Student: What are the target and the starting antibody Fv?

Tutor: The target is homocitrate synthase from Coriobacteriia, possibly just one domain: MDIQAIIDQVVETLREAPEKAQEIIADPAAAVEQITGHRLEEGDLASVAQGVLAKIGEEGGDLQEKLAGLGGSIGEAVSSLIGNNETFGNLLDNIFKK

The starting design is: VH: QVQLVQSGAEVKKPGSSVKVSCKASGGTFNRYSISWVRQAPGQGLEWMGWILLVNGKTNYAQKFQGRVIITADESSNTAYMELNSLKSEDTAVYYCAKSDVNPFSILLGPAANALDIWGQGTMVTVSS VL: DIVLTQTPLSLPVSLGDQASISCRSSQSVQLSASVNSLHWYLQKPGQSPKLLIYKASNRFSGVPDRFSGSGSGTDFTLKISRVEAEDLGVYFCSQGTFDYPRTFGAGTKLELK

Predicted starting complex, target first:
Amino acid sequence: MDIQAIIDQVVETLREAPEKAQEIIADPAAAVEQITGHRLEEGDLASVAQGVLAKIGEEGGDLQEKLAGLGGSIGEAVSSLIGNNETFGNLLDNIFKK
Amino acid sequence: QVQLVQSGAEVKKPGSSVKVSCKASGGTFNRYSISWVRQAPGQGLEWMGWILLVNGKTNYAQKFQGRVIITADESSNTAYMELNSLKSEDTAVYYCAKSDVNPFSILLGPAANALDIWGQGTMVTVSS
Amino acid sequence: DIVLTQTPLSLPVSLGDQASISCRSSQSVQLSASVNSLHWYLQKPGQSPKLLIYKASNRFSGVPDRFSGSGSGTDFTLKISRVEAEDLGVYFCSQGTFDYPRTFGAGTKLELK
Repeated sequence: MDIQAIIDQVVETLREAPEKAQEIIADPAAAVEQITGHRLEEGDLASVAQGVLAKIGEEGGDLQEKLAGLGGSIGEAVSSLIGNNETFGNLLDNIFKK
Repeated sequence: QVQLVQSGAEVKKPGSSVKVSCKASGGTFNRYSISWVRQAPGQGLEWMGWILLVNGKTNYAQKFQGRVIITADESSNTAYMELNSLKSEDTAVYYCAKSDVNPFSILLGPAANALDIWGQGTMVTVSS
Repeated sequence: DIVLTQTPLSLPVSLGDQASISCRSSQSVQLSASVNSLHWYLQKPGQSPKLLIYKASNRFSGVPDRFSGSGSGTDFTLKISRVEAEDLGVYFCSQGTFDYPRTFGAGTKLELK
């Protein structure tokens, strides 16, 4: 299982259908399994979450704007997380990995 | 298995403040959010706010903004709810309850997840 | 705020009866095809609420299989196939979508006839 390939599949899904961000946030294990065929444990989901946000931050432009433009608290949360990738990664490692 | 144990009942005068504690045992304290929910006598449940235990980030219901302060102390695995400027209508049982967070929603708090473990409740009576 | 309307507010039963409680939300609490952020709690007299059903249809650990939840979007049902004395109390539905505050229904009191 290649975590980078999973990250790429999730990001591509969000490019095609940004509104799926809500589904991924609500139940990430189920959503990632639907996208990739793999049911990930929590530590691997944390790696995917960090990688997805990093890739969205690196790409900029259209996808960032579409995700930030999602309504309400989701758009605000996505915007905040994109700007803080390293802090977010450290938080995830402390809570979900080991 | 997680347990939440709250401080004892309190009787307060109007205009004063109360601080209720909620001590967690079992599980991993930093992987929770703690919500505070109150129930006036004979009434339903009213959500007040939550705290993320890993970093202390809070979210308060607008009704309580400016009067409620939710904090946590990781060293003692204890969350606190302080309600200021008490009025008689603040008489209620105050509950703490936990939810888990997930890697994609950690800063959004316990969205989508239920309040799975509740404390025993703390009666706060506000009377002159 | 999302308003949750429970019916009935009082449900008198005999032990062994089937019971059915409805919760209707003022707007959808469905977050994905498979996730409805609608939960059911039981509060027995003198006790704190306890989680019964999470995300519409999943029984929480230790909850007997006579309890079942169903529904999606705005319309949800809790069923008890055979009421026992320990099931008496007040049932609350609750939602926890991405838009705060979290809200609760007014409650349904399950009580003996």

Student: Where do they meet?

Tutor: On target helices, where VH CDR-H3 covers a hydrophobic surface including Ile25, Ala49 and Phe96, and VL CDR-L1 lies by Gln22 and Glu23. Numbering is sequential along each chain, and residues without VH or VL belong to the target. All structures and effects here come from prediction and may not reflect real binding.

Student: What is the binding consequence of VL p.Ser32Pro with VL p.Phe98Leu?

Tutor: Greatly reduced predicted binding. VL Ser32 normally touches Glu23, while VL Phe98 in CDR-L3 packs against Gln22, Ile25, Ala26 and Ile74. The mutant has no reliable placement. Proline may distort CDR-L1, or the ring may be missed; this pair cannot say which.

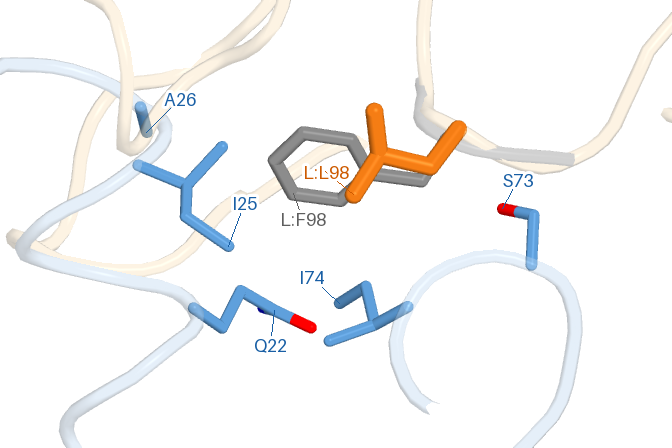
VL p.Phe98Leu overlaid on the earlier pose near Ile25 and Ile74, with the old side chain gray, the new orange and target residues blue. In every panel, a dashed line is a polar contact in that particular model; the text follows the consensus of the predictions, so the two can differ.

Student: True or false: compared with the working design, VH p.Val54Glu changes binding very little.

Tutor: False; predicted binding deteriorates. VH Val54 in CDR-H2 rests on Leu91 and Ile95. Glutamate only grazes Ile95, and the salt bridge from VH Arg31 to Glu42 disappears. A charge probably suits this greasy patch poorly.

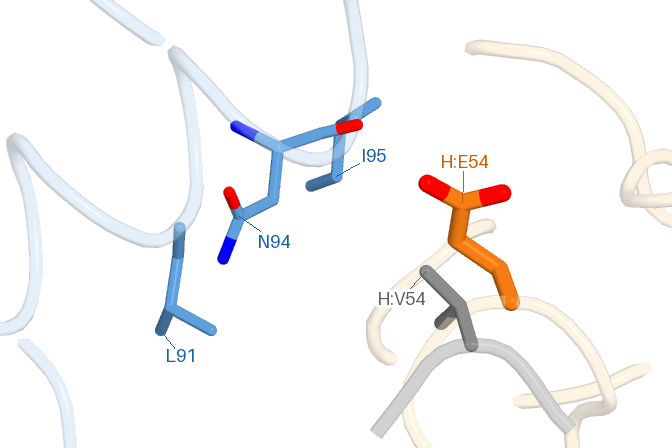
VH p.Val54Glu beside Leu91, Asn94 and Ile95.

Student: Does VH p.Ile106Thr with VL p.Val35Asn improve, impair or maintain binding?

Tutor: It likely impairs it, by the prediction. VH position 106 exchanges Phe88, Leu91 and Phe96 for Ile95, VL position 35 keeps Ala26 but loses Asp27, and the pose shifts. Both become more polar, plausibly weakening hydrophobic packing.

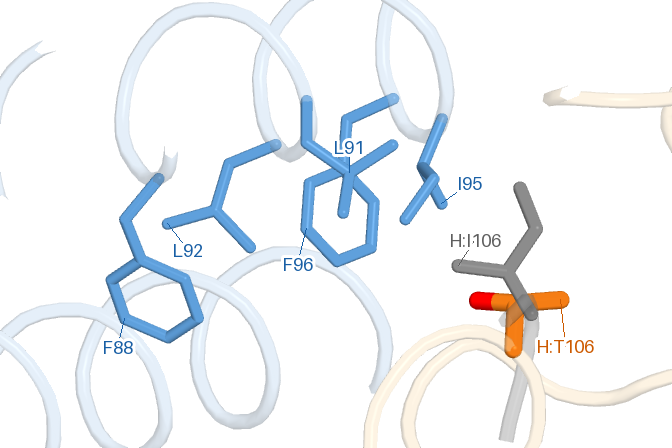
VH p.Ile106Thr near Phe88, Leu91, Ile95 and Phe96.

Student: Is binding preserved, improved or reduced following VH p.Phe104Met?

Tutor: Reduced, in the model. Methionine occupies the same pocket of Ile24, Ile25, Pro28, Val48 and Ala49, so the contacts alone don't explain it. A flat, rigid ring may fill the space better than a flexible chain.

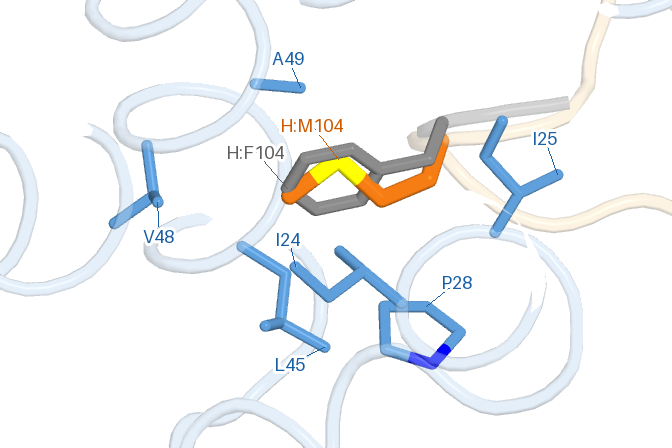
VH p.Phe104Met among Ile24, Ile25, Pro28, Val48 and Ala49.

Student: What would VH p.Leu108Met with VL p.Asp99Glu do to target engagement?

Tutor: Probably nothing appreciable, the model suggests. Methionine retains leucine's contacts with Ile25, Ser73 and Ala77 and adds Ile74, so either hydrophobic chain seems to serve. Neither acid at VL position 99 touches the target steadily. The working design stays unchanged.

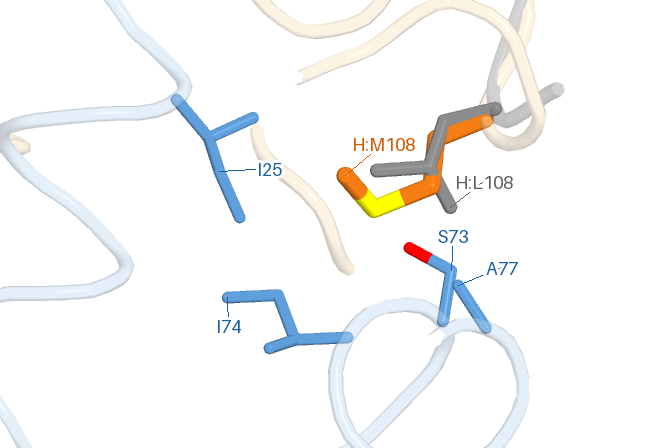
VH p.Leu108Met beside Ile25, Ser73, Ile74 and Ala77.

Student: How does binding respond to VH p.Asn102Phe with VH p.Phe104Asp?

Tutor: It is predicted to fall sharply. VH Asn102 hydrogen-bonds to the Ile25 backbone, which a phenylalanine side chain cannot do, and aspartate brings charge to the hydrophobic pocket of VH Phe104. Either could explain why no convincing complex emerges.

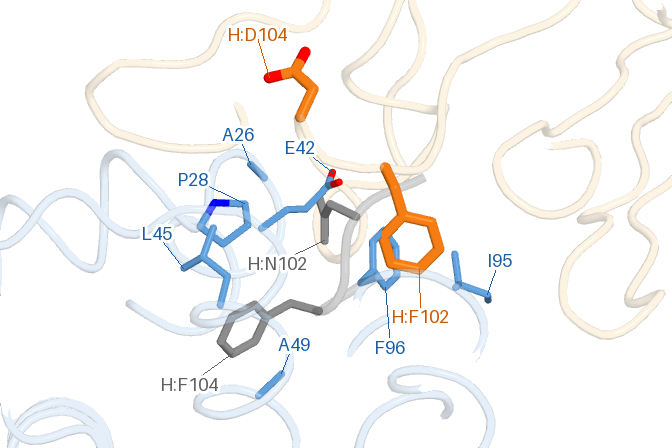
VH p.Asn102Phe and VH p.Phe104Asp overlaid on the earlier pose near Pro28, Leu45 and Ala49.

Student: True or false: VL p.Leu31Asn makes little difference to binding.

Tutor: False; modelled binding deteriorates badly. VL Leu31 lies against Gln22 and Ala26, and asparagine alone leaves the docking uncertain. Leucine's nonpolar bulk may seal this edge or support CDR-L1.

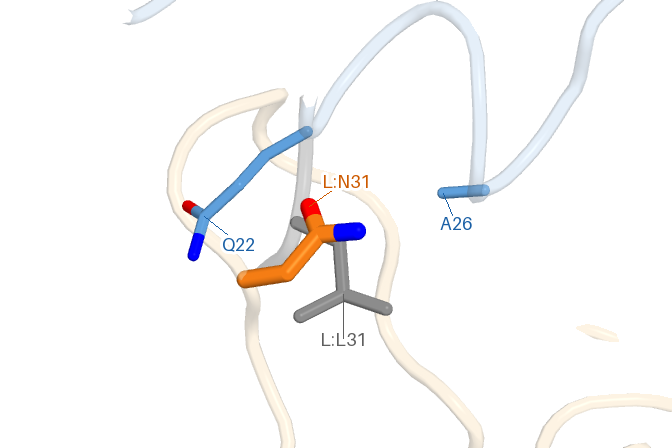
VL p.Leu31Asn beside Gln22 and Ala26.

Student: What is your estimate for VH p.Ala112Tyr?

Tutor: It likely improves predicted binding. Alanine in this CDR-H3 position reaches only Ala26; tyrosine also packs against Gln22 and hydrogen-bonds to it. VL Lys55 gains a hydrogen bond to the Ala26 backbone, though VL Leu31 leaves that residue. A polar-tipped ring seems suited to this partly polar rim, and the mutant becomes the working design.

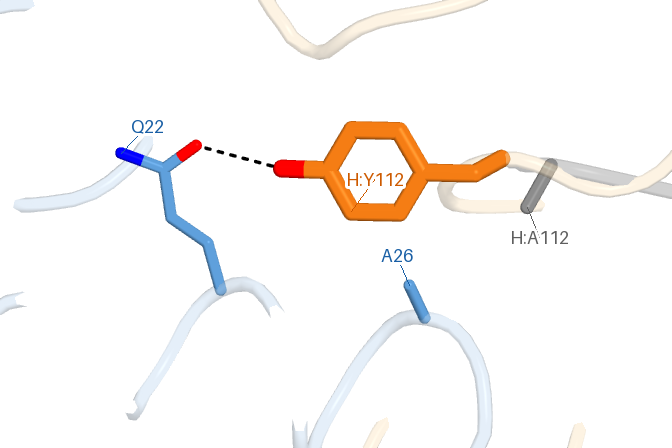
VH p.Ala112Tyr beside Gln22 and Ala26.

Student: Is binding preserved, improved or reduced by VH p.Arg31Thr with VH p.Leu108Asp?

Tutor: Greatly reduced, according to the model, which cannot place the mutant confidently. VH Arg31 in CDR-H1 pairs with Glu42 and lies across Ile95 and Phe96; threonine is short and uncharged. Aspartate meanwhile replaces a leucine facing Ile25, Ala77 and Leu81. Both mutations plausibly hurt.

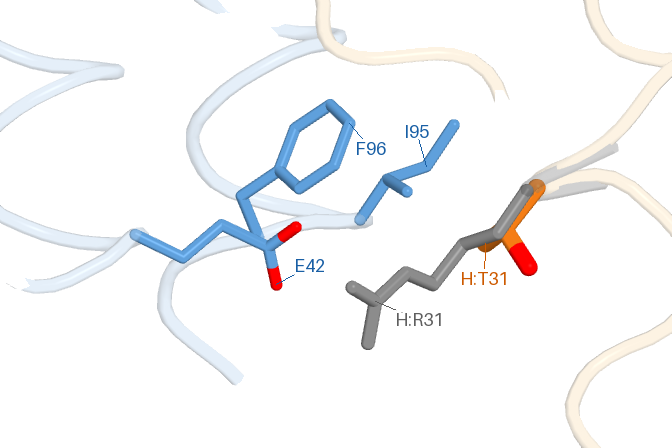
VH p.Arg31Thr overlaid on the earlier pose near Glu42, Ile95 and Phe96.

Student: What do you predict for VH p.Phe104Trp with VH p.Tyr112Pro?

Tutor: Probably weaker engagement. Tryptophan keeps the pocket contacts and adds Val52, but proline gives up Gln22, retaining only Ala26. Losing the helpful tyrosine could account for the decline, so tryptophan's own effect is unresolved.

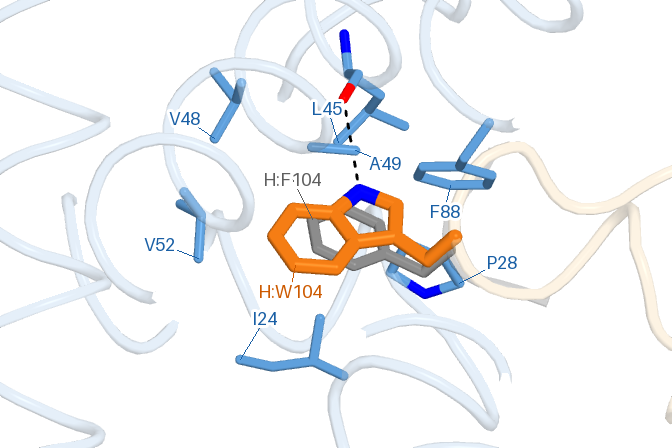
VH p.Phe104Trp among Ile24, Pro28, Val48, Ala49 and Val52.

Student: How would you summarise VH p.Asn30Thr with VH p.Ser105Leu?

Tutor: Much reduced predicted binding, without a dependable pose. VH Asn30 touches Ile95 in the working design, and VH Ser105 just brushes Ile25. Such modest contacts explain little, though leucine might crowd the CDR-H3 loop.

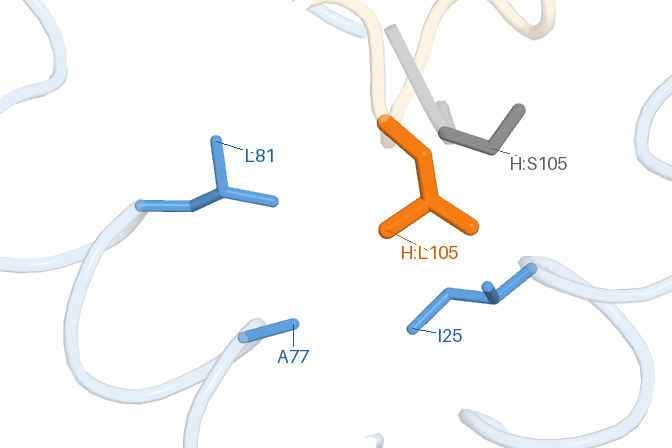
VH p.Ser105Leu near Ile25, Ala77 and Leu81.

Student: True or false: VH p.Arg31Asp with VH p.Ile106Val barely alters binding.

Tutor: False; computed binding deteriorates severely. Aspartate loses the salt bridge and all steady contact, and may be repelled by Glu42. The shorter valine keeps Ile95 but lets go of Phe88 and Phe96. Their shares of the loss cannot be separated.

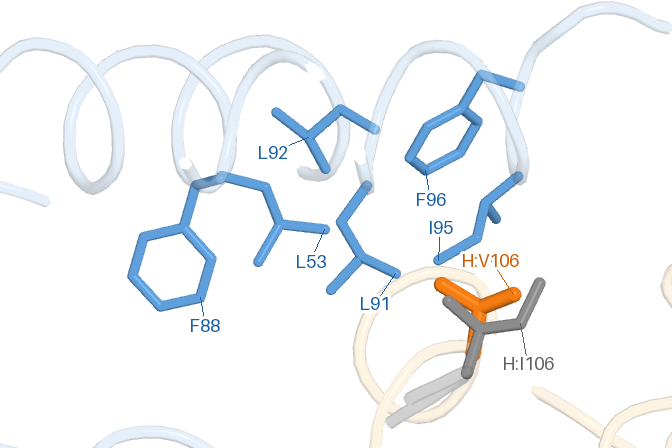
VH p.Ile106Val near Phe88, Ile95 and Phe96.

Student: Does VL p.Ser32Gln with VL p.Ala33Gly improve, impair or maintain binding?

Tutor: The prediction is that it likely improves it. Glutamine extends serine's reach from Glu23 to Glu19, and glycine grazes Glu23 where alanine had no steady contact. VL Leu31 also picks up Gln22. Added reach or a more pliable loop could be responsible, and both mutations enter the working design.

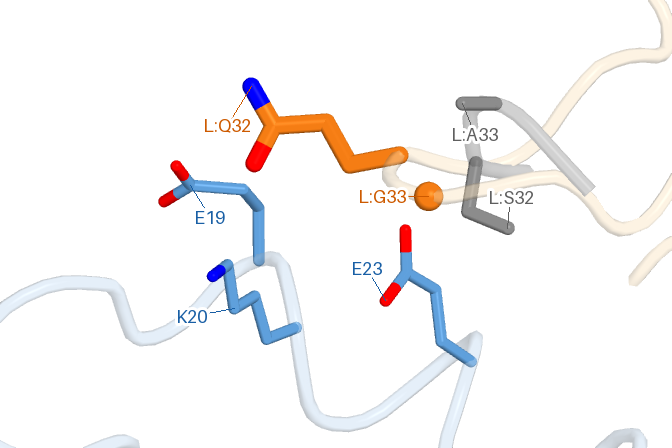
VL p.Ser32Gln and VL p.Ala33Gly near Glu19, Lys20 and Glu23.

Student: Is binding preserved, improved or reduced after VL p.Gln32Ser with VL p.Phe98Leu?

Tutor: Improved, in the model, and both are carried forward. Where glutamine only packed, the restored serine hydrogen-bonds to the Glu19 backbone, and its own backbone bonds to Gln22 and Glu23. Leucine keeps Ile74 but releases Ile25. Serine may fit more closely with VL Gly33 beside it, though neither mutation is isolated. Leucine's acceptance here points to proline as the earlier problem, albeit in a different background.

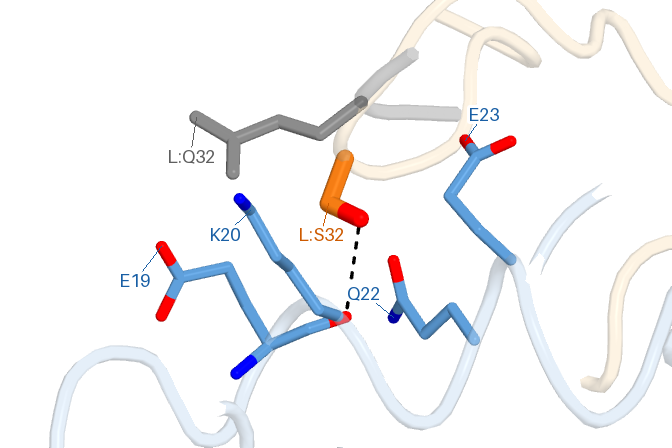
VL p.Gln32Ser beside Glu19, Gln22 and Glu23.

Student: What happens to engagement with VH p.Phe104Leu and VH p.Ser105Tyr?

Tutor: It is probably far weaker, as the model finds no trustworthy arrangement. Leucine removes the ring from the pocket by Ile24 and Ala49, while tyrosine adds bulk where serine skims Ile25. Underfilling, crowding or both could be responsible.

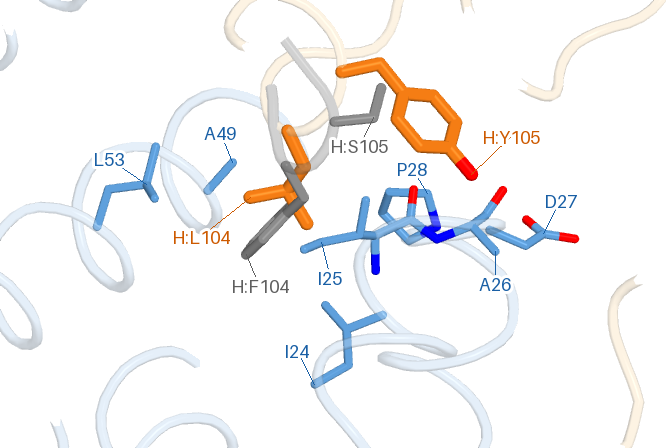
VH p.Phe104Leu and VH p.Ser105Tyr near Ile24, Ile25, Pro28 and Ala49.

Student: What is the binding consequence of VH p.Arg31Lys with VL p.Val35Asn?

Tutor: Essentially unaltered predicted binding, so neither is adopted. Lysine preserves the Glu42 salt bridge and the packing on Ile95 and Phe96. Asparagine touches Glu23, as valine now does, and adds a hydrogen bond. Its tolerance hints that VH Thr106 drove the earlier loss, although CDR-L1 has since changed.

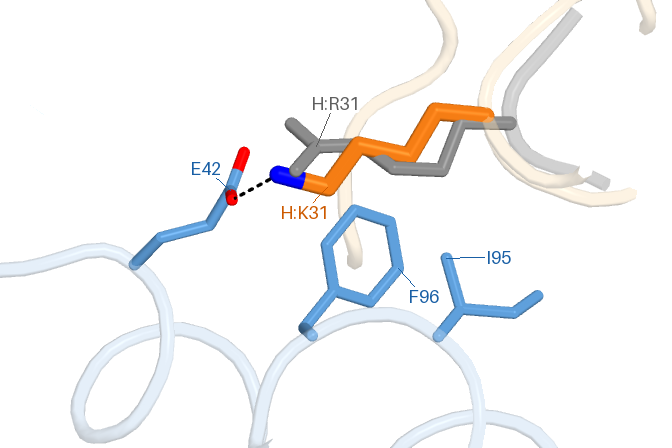
VH p.Arg31Lys beside Glu42, Ile95 and Phe96.

Student: Which design comes out best?

Tutor: The one carrying VH p.Ala112Tyr, VL p.Ala33Gly and VL p.Phe98Leu. It is predicted to bind far better than the start, with a confidently modelled interface: VH: QVQLVQSGAEVKKPGSSVKVSCKASGGTFNRYSISWVRQAPGQGLEWMGWILLVNGKTNYAQKFQGRVIITADESSNTAYMELNSLKSEDTAVYYCAKSDVNPFSILLGPAYNALDIWGQGTMVTVSS VL: DIVLTQTPLSLPVSLGDQASISCRSSQSVQLSGSVNSLHWYLQKPGQSPKLLIYKASNRFSGVPDRFSGSGSGTDFTLKISRVEAEDLGVYFCSQGTLDYPRTFGAGTKLELK

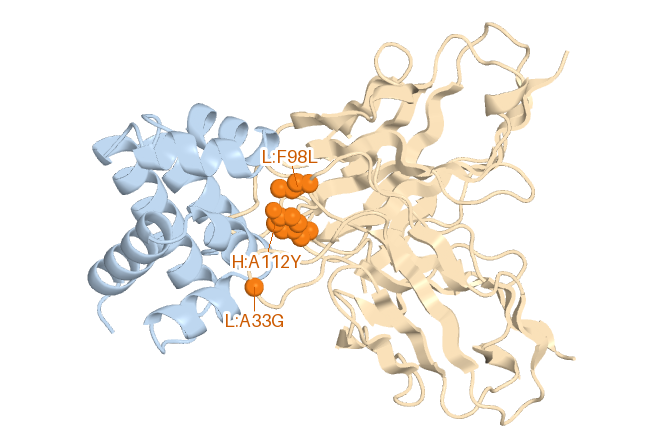
The final complex, with the target pale blue, the binder pale orange and side chains differing from the start as orange spheres.

Student: So what does this target want from a binder?

Tutor: The predictions favor a hydrophobic CDR-H3 core: VH Phe104 in the pocket by Ile24 and Ala49, VH Ile106 against Phe88 and Leu91, and leucine or methionine at VH position 108 beside Ala77. Around it, they favor VH Val54 on Leu91 and Ile95, a long positive side chain at VH position 31 for Glu42, and VH Asn102 bonding to the Ile25 backbone.

At the rim they favor VH Tyr112 and VL Leu31 against Gln22, with small VL Ser32 and VL Gly33 hydrogen-bonding along Glu19 to Glu23, and they accept VL Leu98 on Ile74. They disfavor acids on the hydrophobic surface or facing Glu42, asparagine at VL position 31 and methionine at VH position 104. Bulk at VH position 105 and proline at VL position 32 or VH position 112 also look risky, though that evidence comes only from paired mutations.